Scientist: Which surface of the co-chaperonin GroES from Halanaerobium does this minibinder cover?

The target sequence is MSIKPLNNKVAVQYLKDEKEEKTTEGGIVIPDSAQKDEKPQQGKIVAVGDNIAEEGQDDPVAVGDLVVFDKYAGTKVEIDEEEYIILEIKDVLAVIN

The starting binder is SPEEEEEASILDFFRNNMRTIRRFIRRAKERARRSGSLRSARALIRARARRRVQLASEVAYSMYSSPAEIDRMRAQALAEVDRLVDADQ

Co-folded model of the target and the binder:
Amino acid sequence: MSIKPLNNKVAVQYLKDEKEEKTTEGGIVIPDSAQKDEKPQQGKIVAVGDNIAEEGQDDPVAVGDLVVFDKYAGTKVEIDEEEYIILEIKDVLAVIN
Amino acid sequence: SPEEEEEASILDFFRNNMRTIRRFIRRAKERARRSGSLRSARALIRARARRRVQLASEVAYSMYSSPAEIDRMRAQALAEVDRLVDADQ
């Protein structure tokens, strides 16, 4: 399955924290309320729409870019056990070089 | 079959990515033409477009499990980049 975002939208694949176990020494699970989410929401652009740039300007992102984005502004989809988010370009906040 | 669906997905992925790369090349060549620098700019435009193909291929390796098909589509994309950069317009 491939994703083609429409118009001004992009598709972002979430970065996964492999084997991140949120336990204390001794195996006690740390409650979510005791952990700060200090990591920004980051993902990799996997597809871009045809109208993501302002008129006369270059596209602000491309496939393969690592970006910071507003996870609450988009629509999550799951395809083949992988999570993606479809969001408008304005909700992509930064490209990480 | 699952293999045929995977190959179709890889094809669609590269077709969609190639649309964005064509857009990049066209805009970069237009800017270079307007500034009178197209001849000298072609090498840079090519390098940047080919890098975009490479980065998209790395995304494809992470999304799909048929590296031979990804390699075929990457080669076709690189050849198309070269043709578009070298074209007179």

Colleague: Two binder helices cover the target's strand residues V46 and V48 and nearby loop residue V63. Helix 1 also reaches the target's N-terminus and an acidic loop carrying D50, D58 and D59. All structures and binding outcomes here are computed predictions, not measurements.

Scientist: What does R52I/V59L do in helix 2?

Colleague: It is expected to reduce affinity. Originally, binder R52 rests against target A62, and binder V59 against target K44, V46 and V63. The variant has no reliable pose, so neither swap can be singled out.

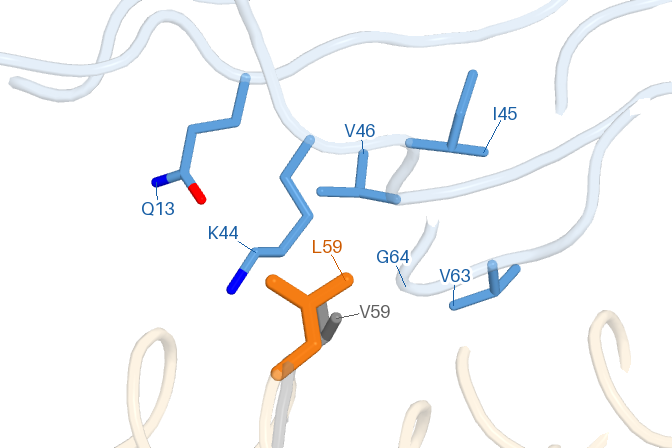
V59L overlaid on the earlier pose near target K44, V46 and V63, with the old side chain gray, the new orange and target residues blue. Here and below, any dashes link polar atoms that lie close in one sampled model; a bond that most other predictions lack is treated as absent in the text.

Scientist: And D12S/L44R, one swap in each helix?

Colleague: Affinity is expected to fall. Binder D12 only grazes target S2, and binder L44 has no lasting contact. The variant cannot be placed confidently, and those sparse contacts don't explain why.

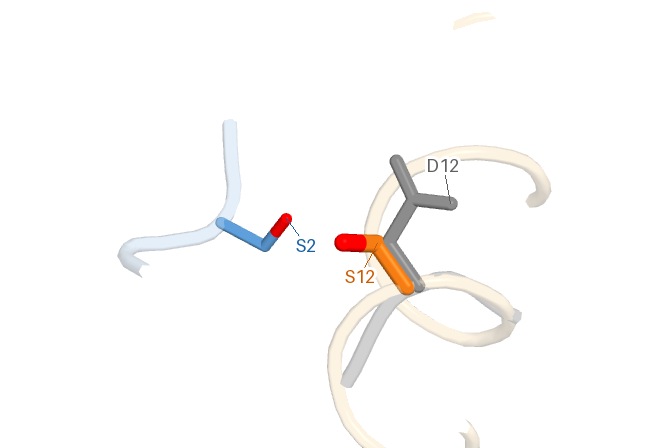
D12S overlaid on the earlier pose beside target S2.

Scientist: What about replacing arginines with R27I/R52F?

Colleague: That is expected to reduce affinity. In helix 1, binder R27 forms a salt bridge with target D59 and a hydrogen bond to the target's Q57 backbone. Isoleucine's side chain can do neither, but the binder's contact with target A62 may also change, and the new pose is uncertain.

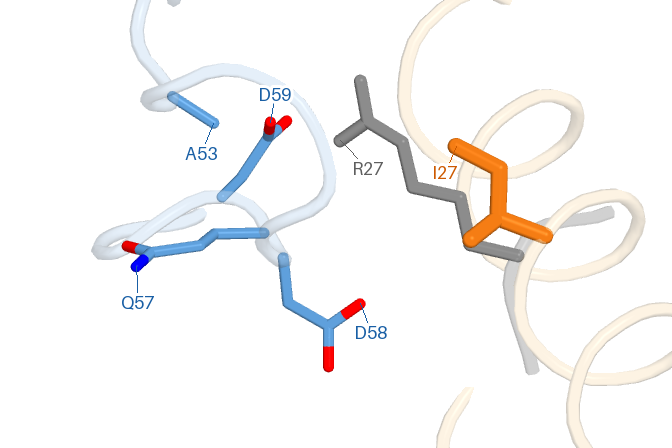
R27I overlaid on the earlier pose near target Q57, D58 and D59.

Scientist: How does N17L/R27H fare in helix 1?

Colleague: Predicted affinity is about unchanged, so the starting design stays. Leucine gives up the asparagine's contact with target V63, and histidine merely brushes target Q57 and D58. Binder R27's salt bridge therefore seems dispensable, at least in this pairing.

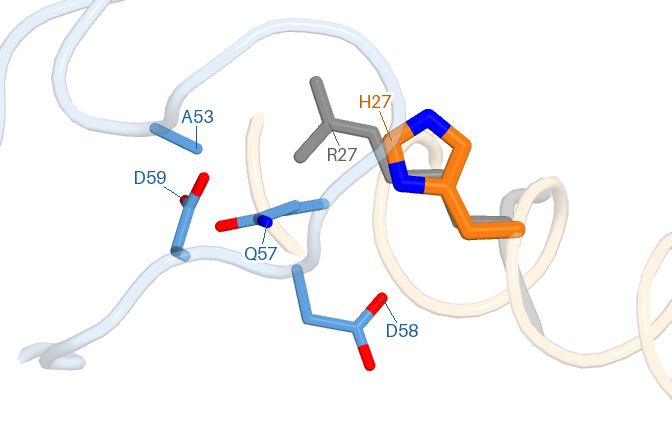
R27H beside target Q57, D58 and D59.

Scientist: What happens with L55A in helix 2?

Colleague: It is expected to enhance affinity greatly, and becomes the best design so far. Leucine skims target V63 and G64, while alanine skims only V63. No new contact explains the gain, though less bulk may let the helix settle more comfortably against this loop.

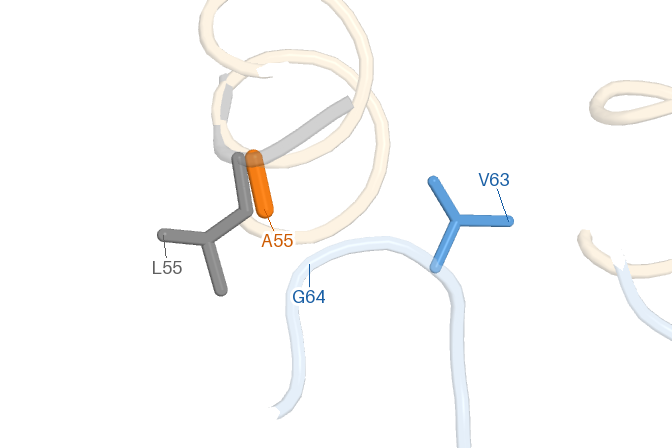
L55A beside target V63 and G64.

Scientist: With L55A carried forward, what does S57A/S62E add in that helix?

Colleague: Expected affinity hardly moves, and the pair isn't kept. Binder position 57 makes no steady contact either way. Binder position 62 trades a faint touch on target Q13 for a salt bridge with target K44, perhaps too exposed to water to contribute much.

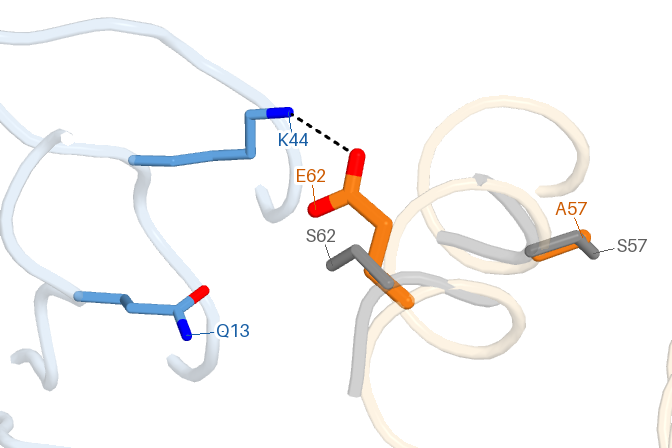
S62E and S57A with target Q13 and K44.

Scientist: And Y64F, in the loop after helix 2?

Colleague: Affinity is predicted to stay similar, so tyrosine remains. Binder Y64 hydrogen-bonds to the backbone of target M1, whereas phenylalanine, lacking the hydroxyl, holds no lasting contact. That bond appears to matter little.

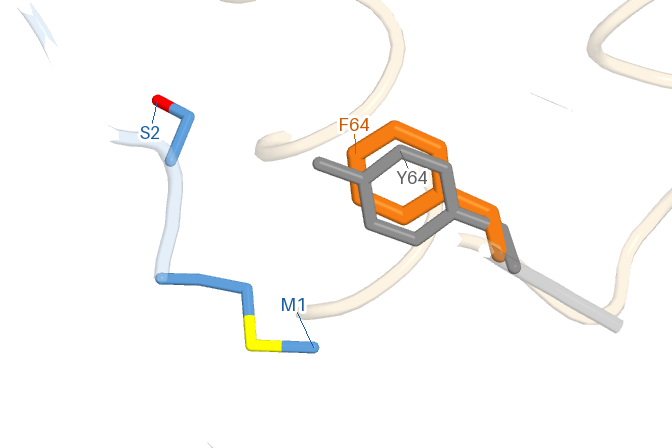
Y64F near target M1 and S2.

Scientist: What does F13W do in helix 1?

Colleague: It is expected to reduce affinity sharply. Phenylalanine lightly touches target V46 and V63. Tryptophan presses against target S2 and V63 and hydrogen-bonds to the target's V46 backbone. The added contacts don't explain the loss, but the larger ring may disturb how the helix sits.

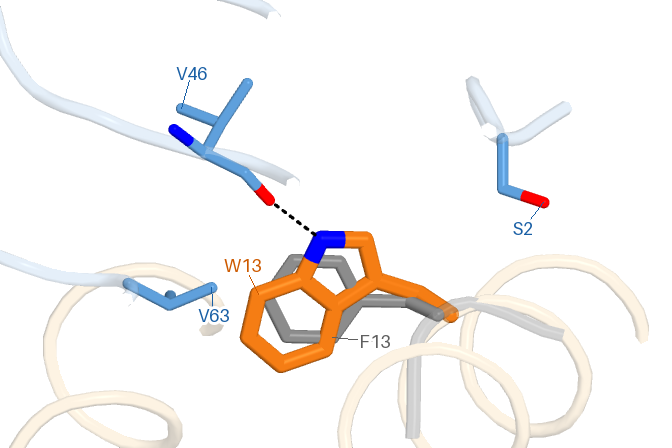
F13W with target S2, V46 and V63.

Scientist: How about N17D/A28R in the same helix?

Colleague: No appreciable change in affinity is expected, and the variant is set aside. Aspartate keeps the asparagine's contact with target V63. Arginine reaches target D58 to form a salt bridge where alanine had no steady contact, with no net benefit for the pair.

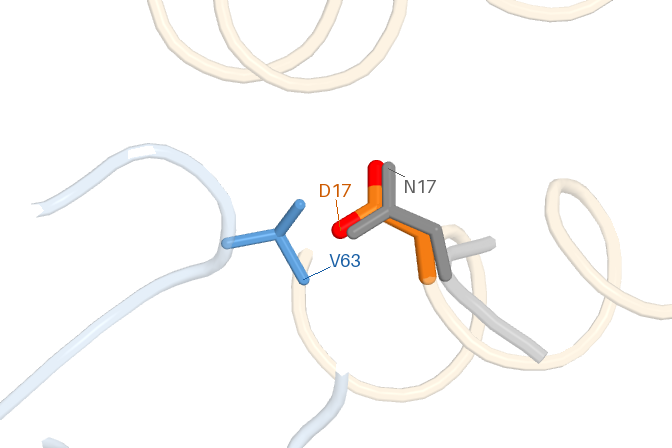
N17D beside target V63.

Scientist: And N17D/T20S, also in helix 1?

Colleague: This pair is expected to enhance affinity, and both swaps join L55A in the best design so far. Binder D17 still lies against target V63. Where threonine leaned on target V48, serine just grazes target V48 and D59. Losing a methyl group may ease the fit, although neither swap appears alone.

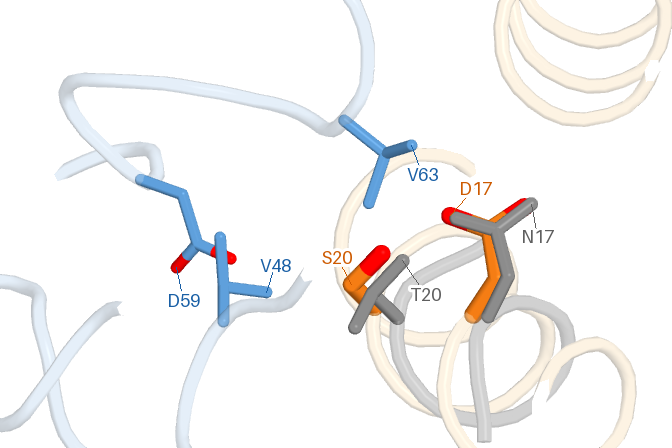
T20S and N17D with target V48, D59 and V63.

Scientist: On that background, what does A56L do in helix 2?

Colleague: A large drop in affinity is expected. Both side chains contact target V63. Binder R19 even gains contact with target K4, and binder S20 a hydrogen bond to target D59. Possibly leucine is too bulky for this spot and shifts the binder.

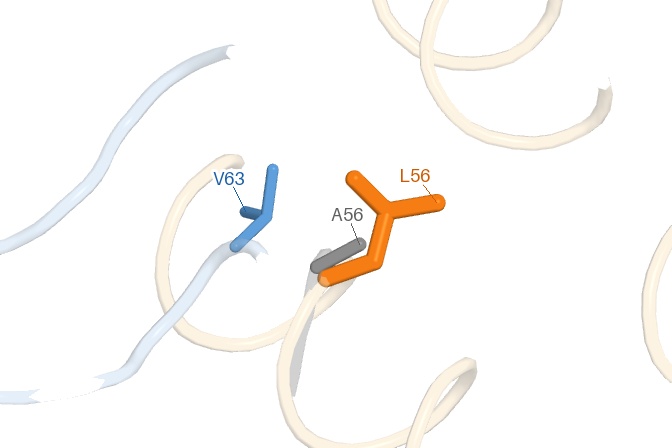
A56L beside target V63.

Scientist: What if it comes with a helix 1 swap, as S9E/A56L?

Colleague: That is also expected to reduce affinity greatly. Glutamate preserves serine's packing and backbone hydrogen bond with target M1, leucine still meets target V63, and binder S20 again bonds to target D59. A56L alone is similarly costly, so it could account for the loss.

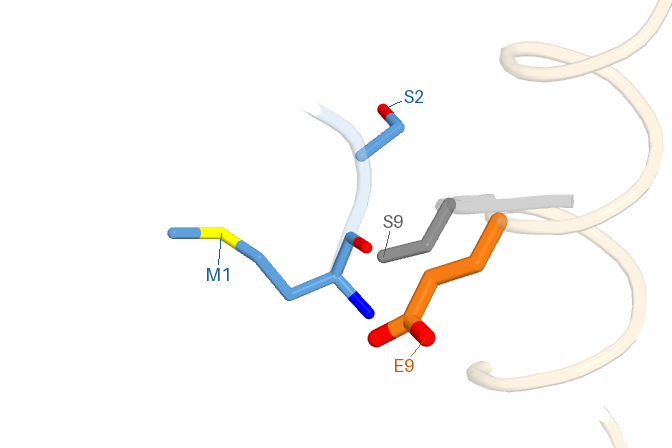
S9E beside target M1 and S2.

Scientist: What about R19Y in helix 1?

Colleague: Lower affinity is expected. Binder R19 sits near the like charge of target K4 but forms a salt bridge with target D50. Tyrosine only brushes both, and binder R27 stops resting on target Q57. The salt bridge seems worth more than relief from the repulsion.

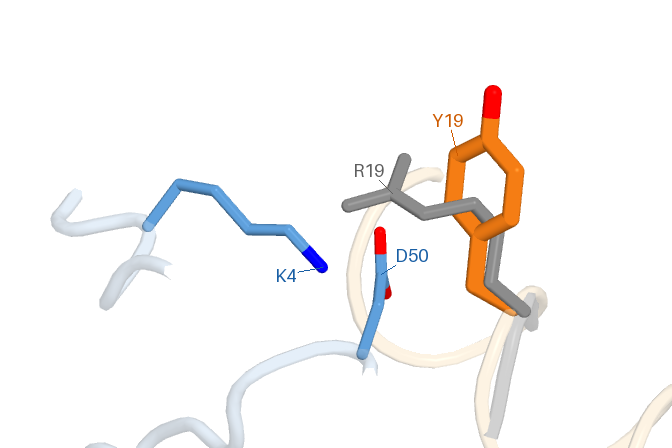
R19Y with target K4 and D50.

Scientist: And S9R/R31W, toward opposite ends of that helix?

Colleague: They are expected to reduce affinity substantially. Binder S9 engages target M1, and binder R31 forms a salt bridge with target D58, which tryptophan cannot make. With no dependable pose for the variant, either larger side chain could be responsible.

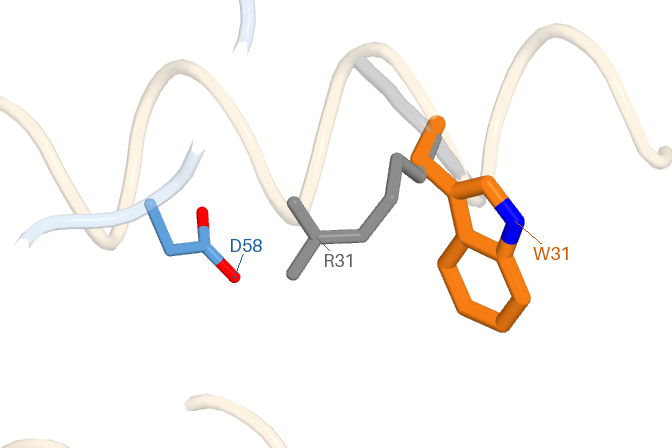
R31W overlaid on the earlier pose beside target D58.

Scientist: How does M63Y fare in helix 2?

Colleague: Predicted affinity falls steeply. Methionine nestles against target V46 and Y84. Tyrosine leaves V46, contacts target E82 and Y84, and hydrogen-bonds to the latter. Binder R27 and A56 lose their packing against target Q57 and V63, respectively, and binder Y64 loses its bond to target M1. A rigid ring may not fit where a flexible chain does.

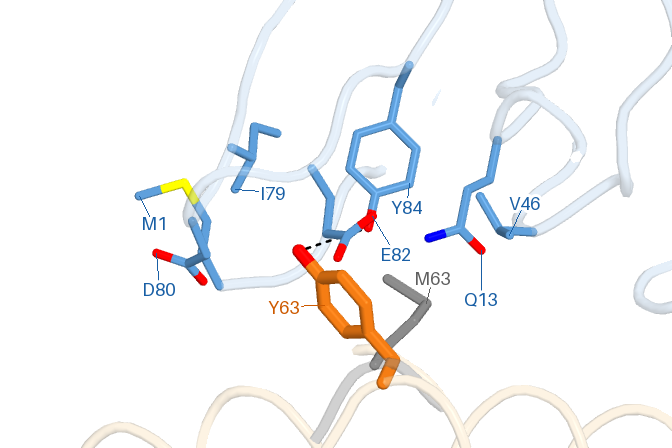
M63Y with target M1, V46, E82 and Y84.

Scientist: Back in helix 1, what does S20D do?

Colleague: It is expected to reduce affinity markedly. Aspartate contacts target V48 more fully than serine does, but brings negative charge near target D50. Binder R23 also loses its hydrogen bonds to the target backbone at G49 and D50. Repulsion from the acidic loop is a plausible cause.

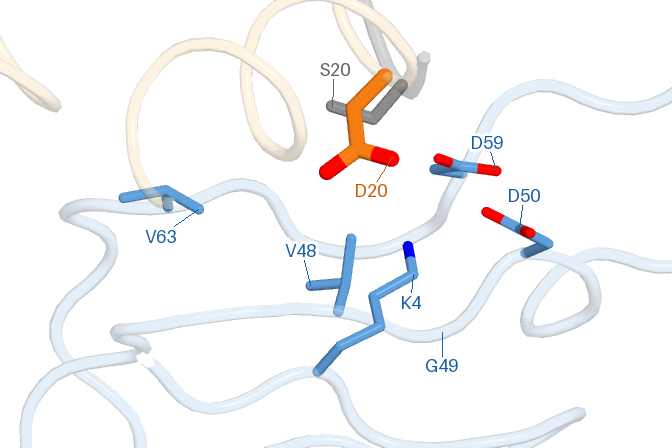
S20D with target V48, G49, D50 and D59.

Scientist: And N16D/S62G, across the two helices?

Colleague: Affinity is expected to decline. Binder position 16 loosens its contact with target K4 despite the opposite charge, and glycine loses serine's light touch on target Q13. Binder R23's bond to target G49 and binder M63's contact with target Y84 also disappear. Glycine can destabilize helices, but either swap might contribute.

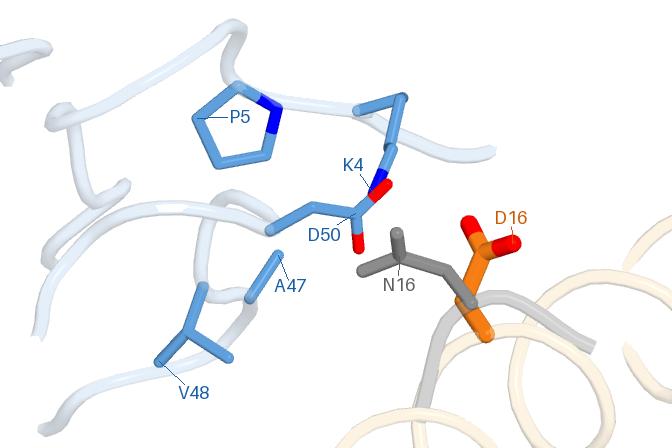
N16D near target K4, V48 and D50.

Scientist: How does F13W behave now that the binder carries N17D/T20S?

Colleague: Again it is expected to reduce affinity greatly. Phenylalanine here skims target S2, V46 and V63, while the tryptophan variant has no trustworthy pose. Both backgrounds suggest limited room for a larger ring.

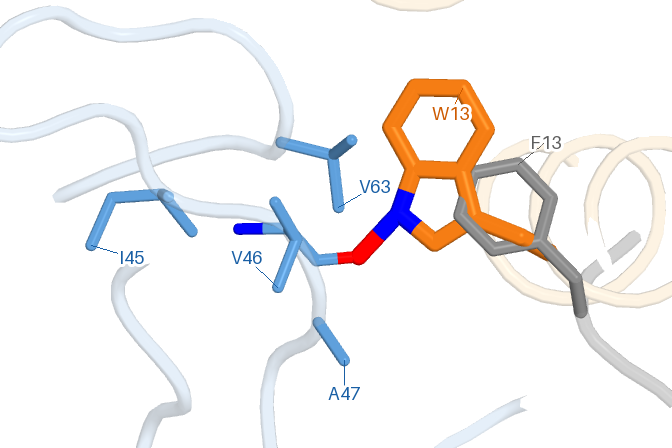
F13W near target I45, V46, A47 and V63.

Scientist: Which design comes out best overall?

Colleague: The one carrying N17D/T20S/L55A. Together these swaps are expected to enhance affinity greatly over the start, and the interface is predicted with confidence.

Its sequence is SPEEEEEASILDFFRNDMRSIRRFIRRAKERARRSGSLRSARALIRARARRRVQAASEVAYSMYSSPAEIDRMRAQALAEVDRLVDADQ

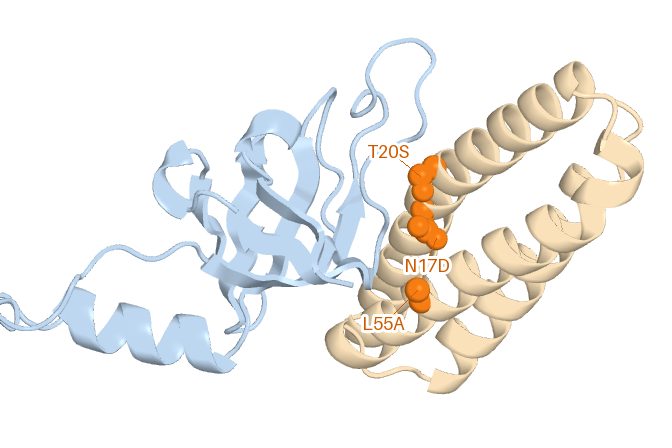
The final complex, with the target pale blue, the binder pale orange and the side chains changed by N17D/T20S/L55A as orange spheres.

Scientist: So what does this target want from a binder?

Colleague: The predictions favor modest nonpolar side chains over target V46 and V63: binder A56, V59 and a flexible M63, with small A55 alongside. Binder D17 and R52 rest against target V63 and A62, while binder S9 and N16 meet target M1 and K4.

Along the target's acidic loop, they favor positive charge, supplied by binder R19, R23, R27 and R31, though R27 seems replaceable in at least one pairing. Nearby, they prefer a small, neutral serine at binder position 20, in combination with binder D17.

They disfavor leucine at binder positions 55 and 56, tryptophan at 13, tyrosine at 19 or 63, and negative charge at 20. On this surface, an extra hydrogen bond or salt bridge does not reliably improve predicted affinity, and a comfortable fit appears to count for more.